Changing an antibody Fv against ribosomal protein mL49

The surface this antibody covers on mL49, a protein of the large mitochondrial ribosomal subunit, spans two helices and the neighbouring strands and loops. The heavy chain sits mainly on the helices, while the light chain reaches over to the strands and loops. All structures and binding outcomes here are computed, and none is measured.

Target: MHNIPVYKDITHGNRQMTVIRKVEGNIWALQKDVEEFLSPQLGRTPITQVNEVTGTLRIKGDFDEQLKAWLLEKGF

Starting Fv: VH: QVQLLESGAELARPGASVKLSCKASGYNFRLSYMQWVRQRPGQGLEWIGAIFIALRTIRYSQKFKGKATLTADTSSSTASMQLSSLASEDSAVYYCARFFGYIDYWGQGTSVTVSS VL: DIQMTQSPSSLSASLGGKVTITCKANQDIDGNVAWYQHKPGKGPRLLIYYASNLESGISSRFSGSGSGRDYSFSISNLEPEDAATYYCLQYFGKSLTFGGGTKLEIK

Folding the sequences together gives this model.
Amino acid sequence: MHNIPVYKDITHGNRQMTVIRKVEGNIWALQKDVEEFLSPQLGRTPITQVNEVTGTLRIKGDFDEQLKAWLLEKGF
Amino acid sequence: QVQLLESGAELARPGASVKLSCKASGYNFRLSYMQWVRQRPGQGLEWIGAIFIALRTIRYSQKFKGKATLTADTSSSTASMQLSSLASEDSAVYYCARFFGYIDYWGQGTSVTVSS
Amino acid sequence: DIQMTQSPSSLSASLGGKVTITCKANQDIDGNVAWYQHKPGKGPRLLIYYASNLESGISSRFSGSGSGRDYSFSISNLEPEDAATYYCLQYFGKSLTFGGGTKLEIK
Repeated sequence: MHNIPVYKDITHGNRQMTVIRKVEGNIWALQKDVEEFLSPQLGRTPITQVNEVTGTLRIKGDFDEQLKAWLLEKGF
Repeated sequence: QVQLLESGAELARPGASVKLSCKASGYNFRLSYMQWVRQRPGQGLEWIGAIFIALRTIRYSQKFKGKATLTADTSSSTASMQLSSLASEDSAVYYCARFFGYIDYWGQGTSVTVSS
Repeated sequence: DIQMTQSPSSLSASLGGKVTITCKANQDIDGNVAWYQHKPGKGPRLLIYYASNLESGISSRFSGSGSGRDYSFSISNLEPEDAATYYCLQYFGKSLTFGGGTKLEIK
């Protein structure tokens, strides 16, 4: 069973985050690709945070389904 | 260019079912939601539900659970909504709408008339 | 479920004037609001998304603002074609919610 590591996370103040975990390889390249994919939906570059130590990319907003599907189409 | 072409007007009797279709073109059908919305005469817009095509994730408004059934066929780029157990209050214009971050494109609407 | 209270339900205004329509959510929706114009016999048209972003091809006479629970939409320099019904939509949650609508008449 393929388990795409994209999760929704809710922070204080009811702000939504989408989290991609267990990123192997160039996480900064993934950040740029995610920014290109989501920017048309937002009308601006999404707010993101990279944690290289944990291999985690966080994105402000509720994009878990879109990013899961997008990652599947890219072969992740 | 994005287009959503909805099926033609429907006339149905109470208790029947109808299936409305929405053919999409000009974008990646799989990587978006298709939303369904209705407007009864003299009333505002009501959200019915959504399907995310690639994952087959379906959500319904509480009001429409058991009334509406959403499906999609990726080979024909067509989303469909079946309305069951039709009653006069189901007479309305039904819209499909693409959601990609927000609803940005709408179909032209399909009229459903339920009469005896 | 997230509820959207849209005000007013109707209004009438003069050509060249300005109107403002509001939507209030029953919880913080973090700017996930869009505004639509709907005329009889047509599908709705997107004007504003993410509370304040103007959709491509839409006149800058339309504007939106707000944050948290409180959102506003304005039309300046009113033209006859602005007569329509306007709706806010929240898309923060998994369920979408339209406001009740505002019918705008131009005198």

Numbering is sequential along each chain and follows no antibody scheme. Each round modifies the template, meaning the best design so far, and is compared with it.

Round 1 makes heavy-chain R30D/L55I, and predicted binding is much weaker. In the template, Arg30 forms a salt bridge with the target's Glu73, and Leu55 lies against its Glu65 and Ala69. The variant cannot be placed reliably. An aspartate facing a glutamate plausibly turns attraction into repulsion, though the isoleucine may contribute too.

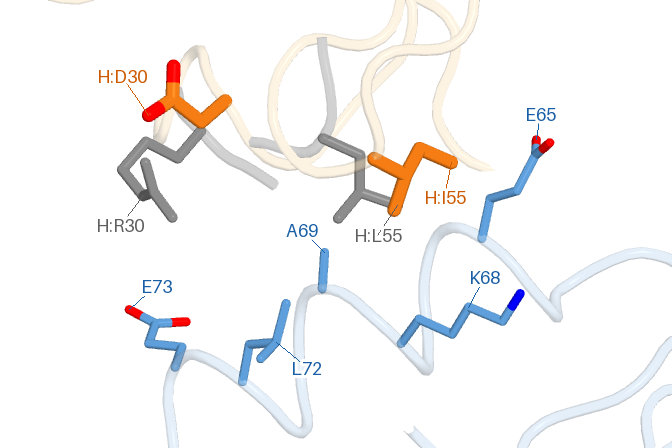
Heavy-chain R30D/L55I near target Glu65, Ala69 and Glu73, with old side chains gray, new ones orange and target residues blue. The close-ups each come from a single predicted structure, whose polar contacts are dashed; the discussion ignores those that don't recur across predictions.

In round 2, with light-chain D30N/K94S, modelled affinity falls sharply. Asp30 pairs with the target's Lys60 in the template, and Lys94 with its Asp62 and Asp64. Both changes remove a complementary charge, but with no trustworthy model of the new complex, their effects cannot be separated.

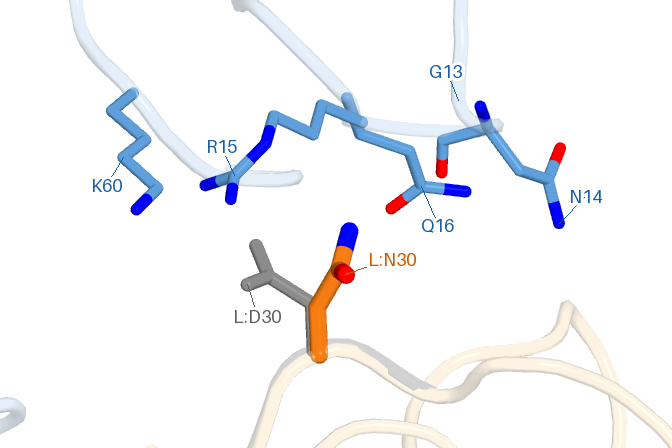
Light-chain D30N, laid onto the template's pose, near target Asn14, Arg15 and Lys60.

Round 3 combines heavy-chain T57P with light-chain N53S, and the prediction judges its binding worse. Thr57 rests on the target's Glu65, while Asn53 only grazes its Arg44. The variant's position is uncertain. Proline could distort CDR-H2, but this round alone cannot assign the loss.

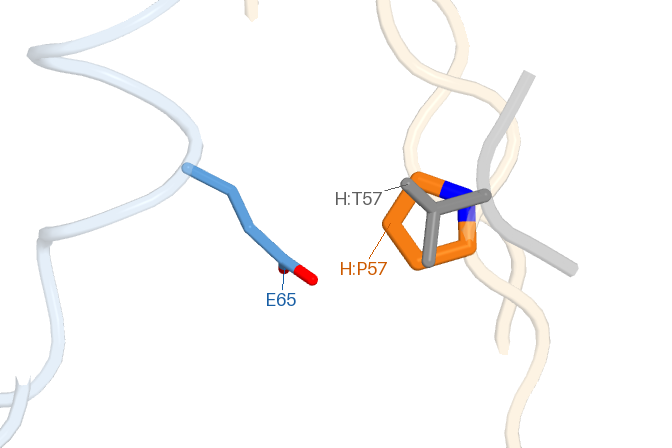
Heavy-chain T57P beside target Glu65.

Round 4, heavy-chain Y33H/F52N, leaves the predicted hold far looser. Tyr33 hydrogen-bonds to the target's Glu65, and Phe52 covers its Glu65, Gln66 and Ala69. No dependable pose emerges. The smaller, more polar replacements probably cover this helix less well.

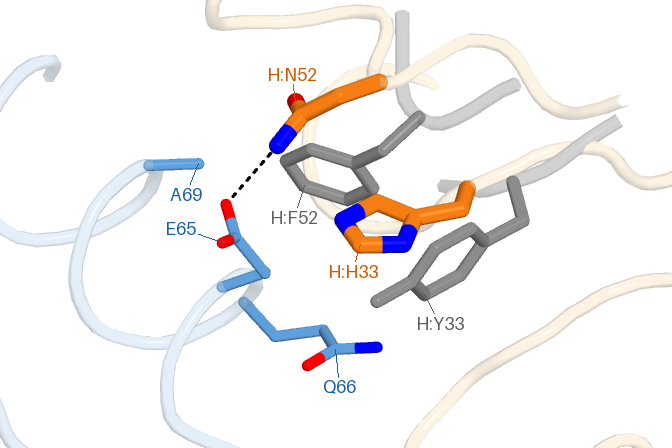
Heavy-chain Y33H/F52N with target Glu65, Gln66 and Ala69.

Round 5 pairs heavy-chain T57V with light-chain F92W, and computed binding is much stronger. Val57 touches the target's Glu65 as threonine does. Trp92 keeps phenylalanine's contacts with target Asn14 and Gln16, extends to Ile10 and hydrogen-bonds to the Asn14 backbone. Its larger ring and NH donor make it the likelier cause, although neither change is tested alone. Both enter the template.

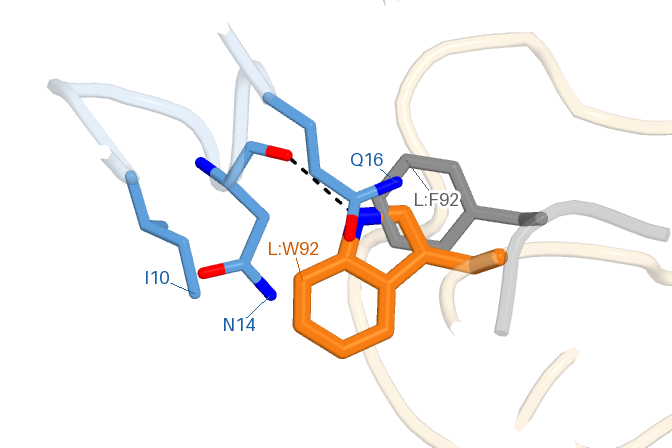
Light-chain F92W with target Ile10, Asn14 and Gln16.

With heavy-chain L55P/R98P in round 6, expected affinity drops steeply. Pro55 keeps leucine's contact with the target's Ala69 but loses Glu65, and Pro98 cannot replace arginine's hydrogen bond to target Gln41. Heavy-chain Leu31, Tyr33 and Phe100 also shed contacts, suggesting that the prolines disturb the loops more widely.

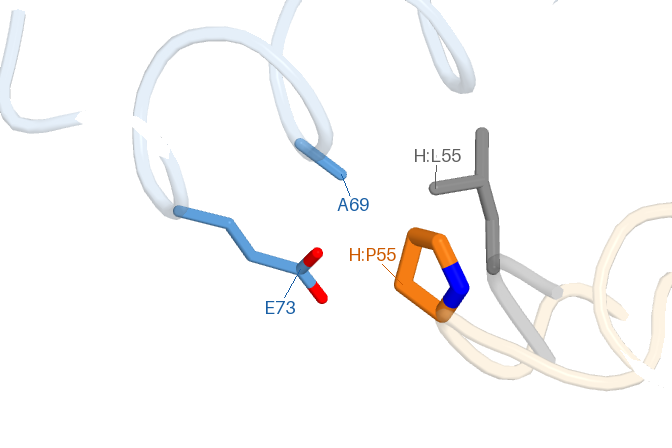
Heavy-chain L55P near target Ala69 and Glu73, with the old binder laid onto the new pose.

Round 7 tries light-chain N53S alone, and its modelled binding is better. Asn53 now hydrogen-bonds to the target's Arg44, whereas serine hardly reaches it, so the local contacts do not explain the gain. Elsewhere, the backbone of heavy-chain Phe100 acquires a hydrogen bond to target Gln66, perhaps through a small shift in seating. Ser53 is kept, and suspicion for round 3 moves to the proline.

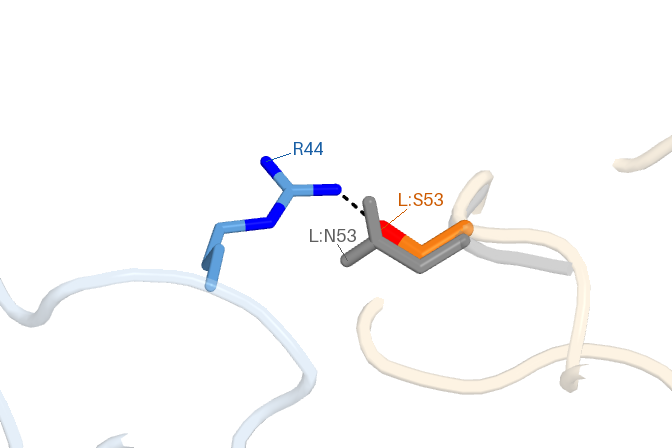
Light-chain N53S beside target Arg44.

In round 8, heavy-chain F52V with light-chain Q27V makes the computed grip much looser. Val52 retains the target's Glu65 but no longer spans Gln66 and Ala69, and Val27 gives up only a faint contact with target Asn14. The heavy-chain Arg30 salt bridge and the Arg98 and Phe100 hydrogen bonds also disappear. Together with round 4, this suggests that position 52 needs a broad side chain.

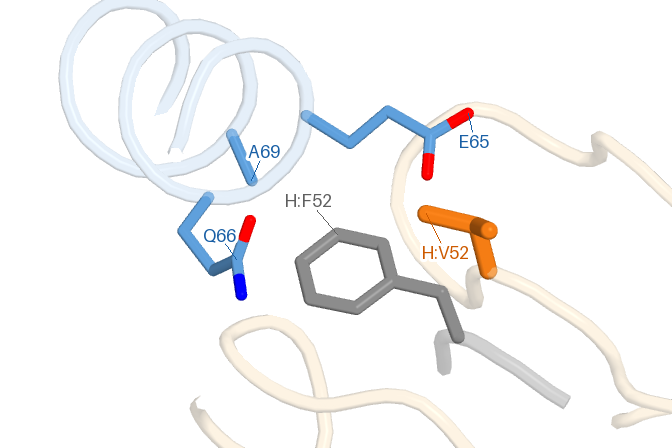
Heavy-chain F52V with target Glu65, Gln66 and Ala69.

After heavy-chain L31H/Y102I in round 9, predicted binding is far weaker. Leu31 nestles among the target's Phe37, Ala69, Trp70 and Glu73. Histidine adds a hydrogen bond to Glu73 but leaves Ala69 and Trp70, and Ile102 lacks tyrosine's hydrogen bond to the target's Gln41 backbone. A polar ring may suit the largely hydrophobic patch poorly, though either change could matter.

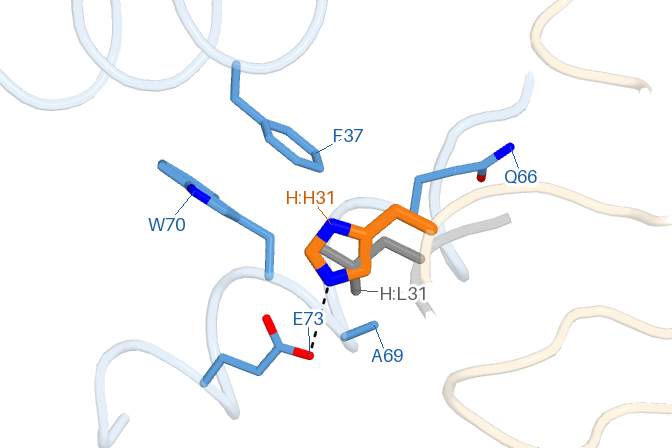
Heavy-chain L31H among target Phe37, Ala69, Trp70 and Glu73.

Round 10 makes light-chain K94R, and modelled affinity falls a long way. Arginine keeps the salt bridges to target Asp62 and Asp64 and adds Glu65, but loses lysine's snug contact with Asp62 and approaches the target's positive Lys8. Hydrogen bonds from the heavy-chain Phe100 and light-chain Gly93 backbones also go. Since this change is made alone, charge is evidently not enough, and lysine's slimmer tip may simply fit better.

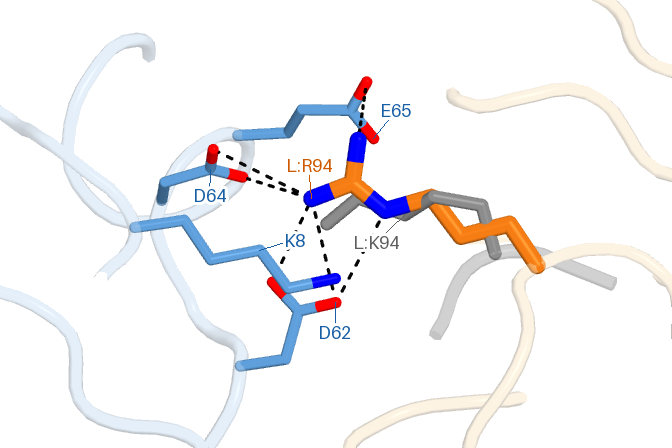
Light-chain K94R with target Lys8, Asp62, Asp64 and Glu65.

The round 11 variant, heavy-chain L31R/V57P, is predicted to bind much worse. It puts a charge where leucine meets the target's Phe37 and Trp70, and a proline where valine skims its Glu65. The resulting pose is unreliable. Both choices echo earlier losses, so neither can be singled out.

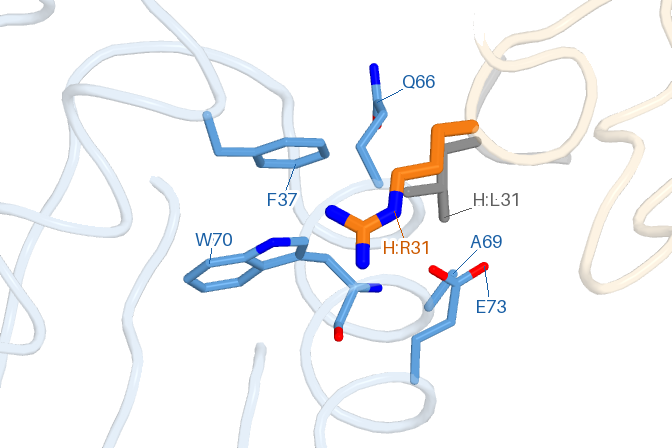
Heavy-chain L31R, laid onto the template's pose, among target Phe37, Ala69, Trp70 and Glu73.

Heavy-chain F99S/G101S, in round 12, leaves the predicted hold tighter. Position 99 has no lasting target contact before or after, and position 101 only brushes the target's Phe63 either way. Between them, however, Phe100 gains contact with Phe63, while a few light-chain contacts rearrange. The serines may help CDR-H3 present that ring, and both are carried forward.

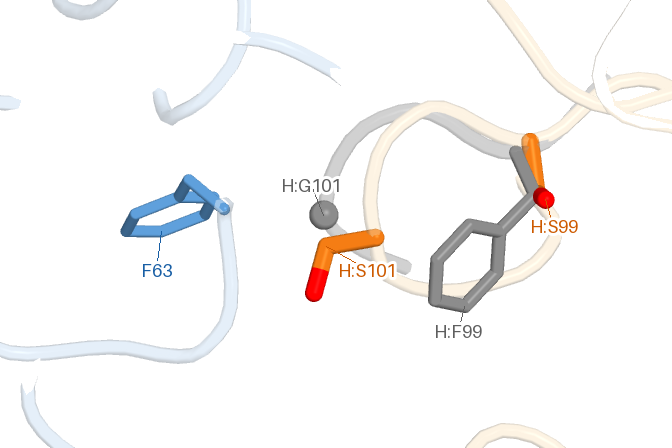
Heavy-chain F99S/G101S near target Phe63.

In round 13, computed binding after heavy-chain L31F with light-chain Y50L is about the same. Phe31 meets the same target residues as leucine, namely Phe37, Ala69, Trp70 and Glu73, and Leu50 replaces tyrosine against target Arg44. Set beside histidine and arginine, this suggests that hydrophobic character matters more than exact shape at position 31. The template stays.

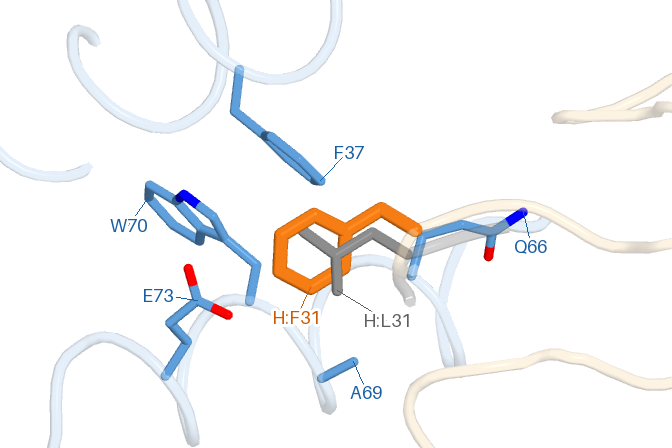
Heavy-chain L31F among target Phe37, Ala69, Trp70 and Glu73.

When round 14 makes heavy-chain Y33W/F100H, expected affinity declines sharply. Trp33 touches the target's Glu65 but loses tyrosine's hydrogen bond. Phe100 sits among target Phe37, Leu38, Gln41, Leu42, Phe63 and Gln66, whereas histidine keeps only the Gln41 contact and the backbone bond to Gln66. Vacating this hydrophobic pocket is probably costly, although the Tyr33 change may share the blame.

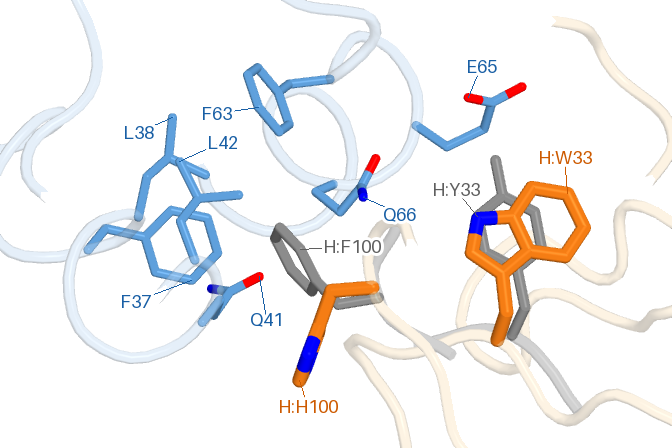
Heavy-chain Y33W/F100H with target Phe37, Leu38, Gln41, Leu42, Phe63, Glu65 and Gln66.

Round 15 brings heavy-chain N28R/S32F, whose modelled binding is roughly equivalent. Neither original residue holds the target steadily. Arg28 now forms a salt bridge with target Glu73 and Phe32 leans on Gln41, but heavy-chain Leu31 loses Trp70 and Arg98 loses its bond to Gln41. Gains and losses may cancel, and neither change is kept.

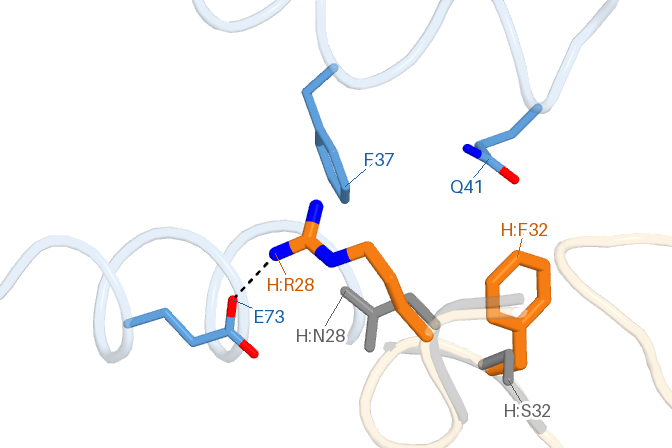
Heavy-chain N28R/S32F near target Phe37, Gln41 and Glu73.

In round 16, heavy-chain S101M with light-chain D28T leaves the computed hold essentially as it is. Methionine meets the target's Phe63 more fully than serine does. Thr28 keeps aspartate's backbone hydrogen bond to target Asn14 and adds a side-chain bond, but loses close packing with Gly13 and Asn14. Both positions appear tolerant, and the template is unchanged.

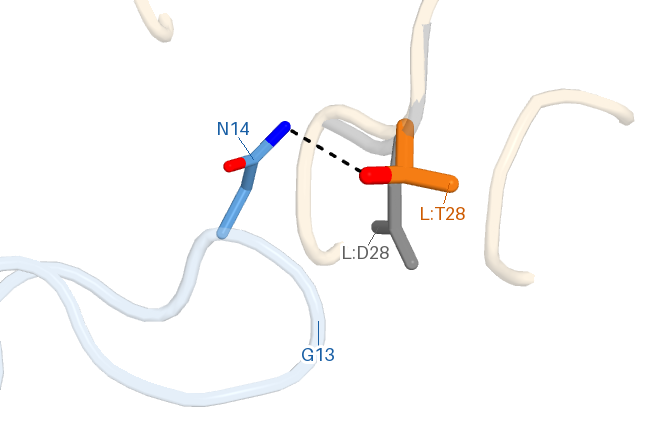
Light-chain D28T beside target Gly13 and Asn14.

Round 17 takes heavy-chain N28R alone, and predicted binding is about the same. Arginine again reaches the target's Glu73, which asparagine does not, while light-chain Lys94 loses some contact with target Asp62. Heavy-chain Arg30 already pairs with Glu73, so another partner may add little. The change is not adopted.

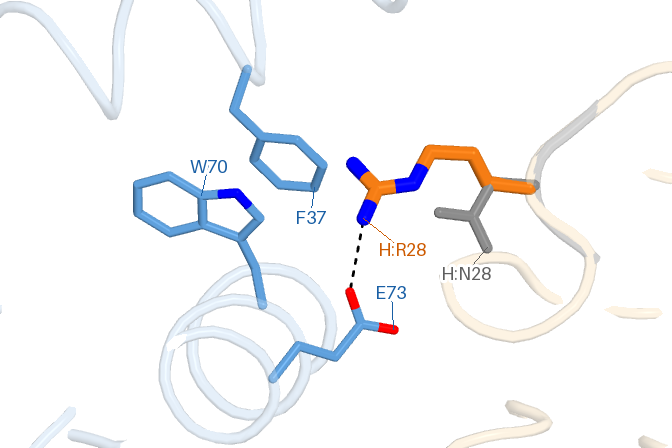
Heavy-chain N28R near target Phe37, Trp70 and Glu73.

With light-chain D28H/D30N in round 18, modelled affinity is roughly preserved, and the template stays. His28 retains the backbone bond to the target's Asn14 but leaves Gly13, and Asn30 lies against target Arg15 as aspartate does. Neither negative charge seems necessary here. That points toward K94S as the problem in round 2, though Asp30 has a salt bridge to Lys60 in that earlier template and lacks it in this one.

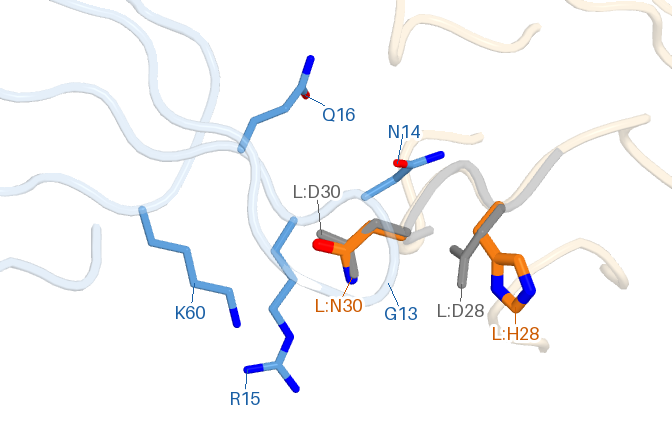
Light-chain D28H/D30N with target Gly13, Asn14, Arg15 and Lys60.

The best design overall is the template from round 12, carrying heavy-chain T57V/F99S/G101S and light-chain N53S/F92W. It is predicted to bind far better than the starting Fv, and its interface is modelled with confidence.

Final Fv: VH: QVQLLESGAELARPGASVKLSCKASGYNFRLSYMQWVRQRPGQGLEWIGAIFIALRVIRYSQKFKGKATLTADTSSSTASMQLSSLASEDSAVYYCARSFSYIDYWGQGTSVTVSS VL: DIQMTQSPSSLSASLGGKVTITCKANQDIDGNVAWYQHKPGKGPRLLIYYASSLESGISSRFSGSGSGRDYSFSISNLEPEDAATYYCLQYWGKSLTFGGGTKLEIK

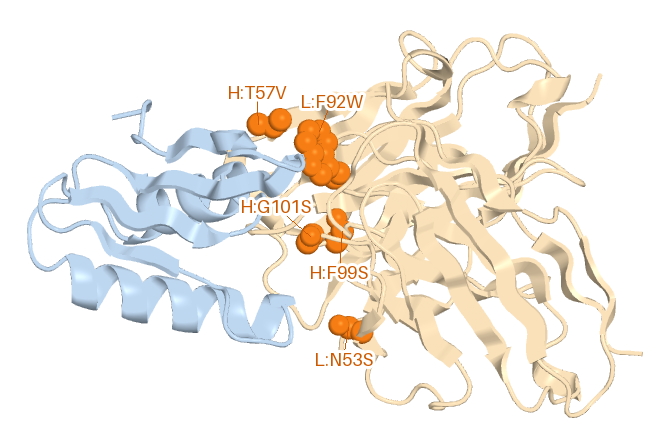
The final complex, with the target pale blue, the binder pale orange and side chains that differ from the start as orange spheres.

On the target's helices, the predictions favor hydrophobic side chains surrounded by well-placed polar ones. In the heavy chain, that means phenylalanine at 100 in the pocket lined by target Phe37, Leu38, Leu42 and Phe63, leucine or phenylalanine at 31 against Phe37 and Trp70, and Phe52 and Leu55 over Ala69. Around these, heavy-chain Arg30 pairs with target Glu73, Tyr33 and Arg59 engage Glu65, and Arg98 bonds to Gln41. Much of this is inferred from paired changes, and Arg59 is never varied.

In the light chain, the predictions favor tryptophan at 92 against target Ile10, Asn14 and Gln16, serine at 53, and specifically lysine at 94 facing Asp62, Asp64 and Glu65. Light-chain 28, 30 and 50 and heavy-chain 28 and 101 appear to allow some choice. The predictions argue against prolines at the tested CDR-H2 and CDR-H3 positions, polar replacements for the hydrophobic anchors, a smaller residue at heavy-chain 52 and an acid facing the target's Glu73. They also give little reason to add a salt bridge to a target residue that already has a partner.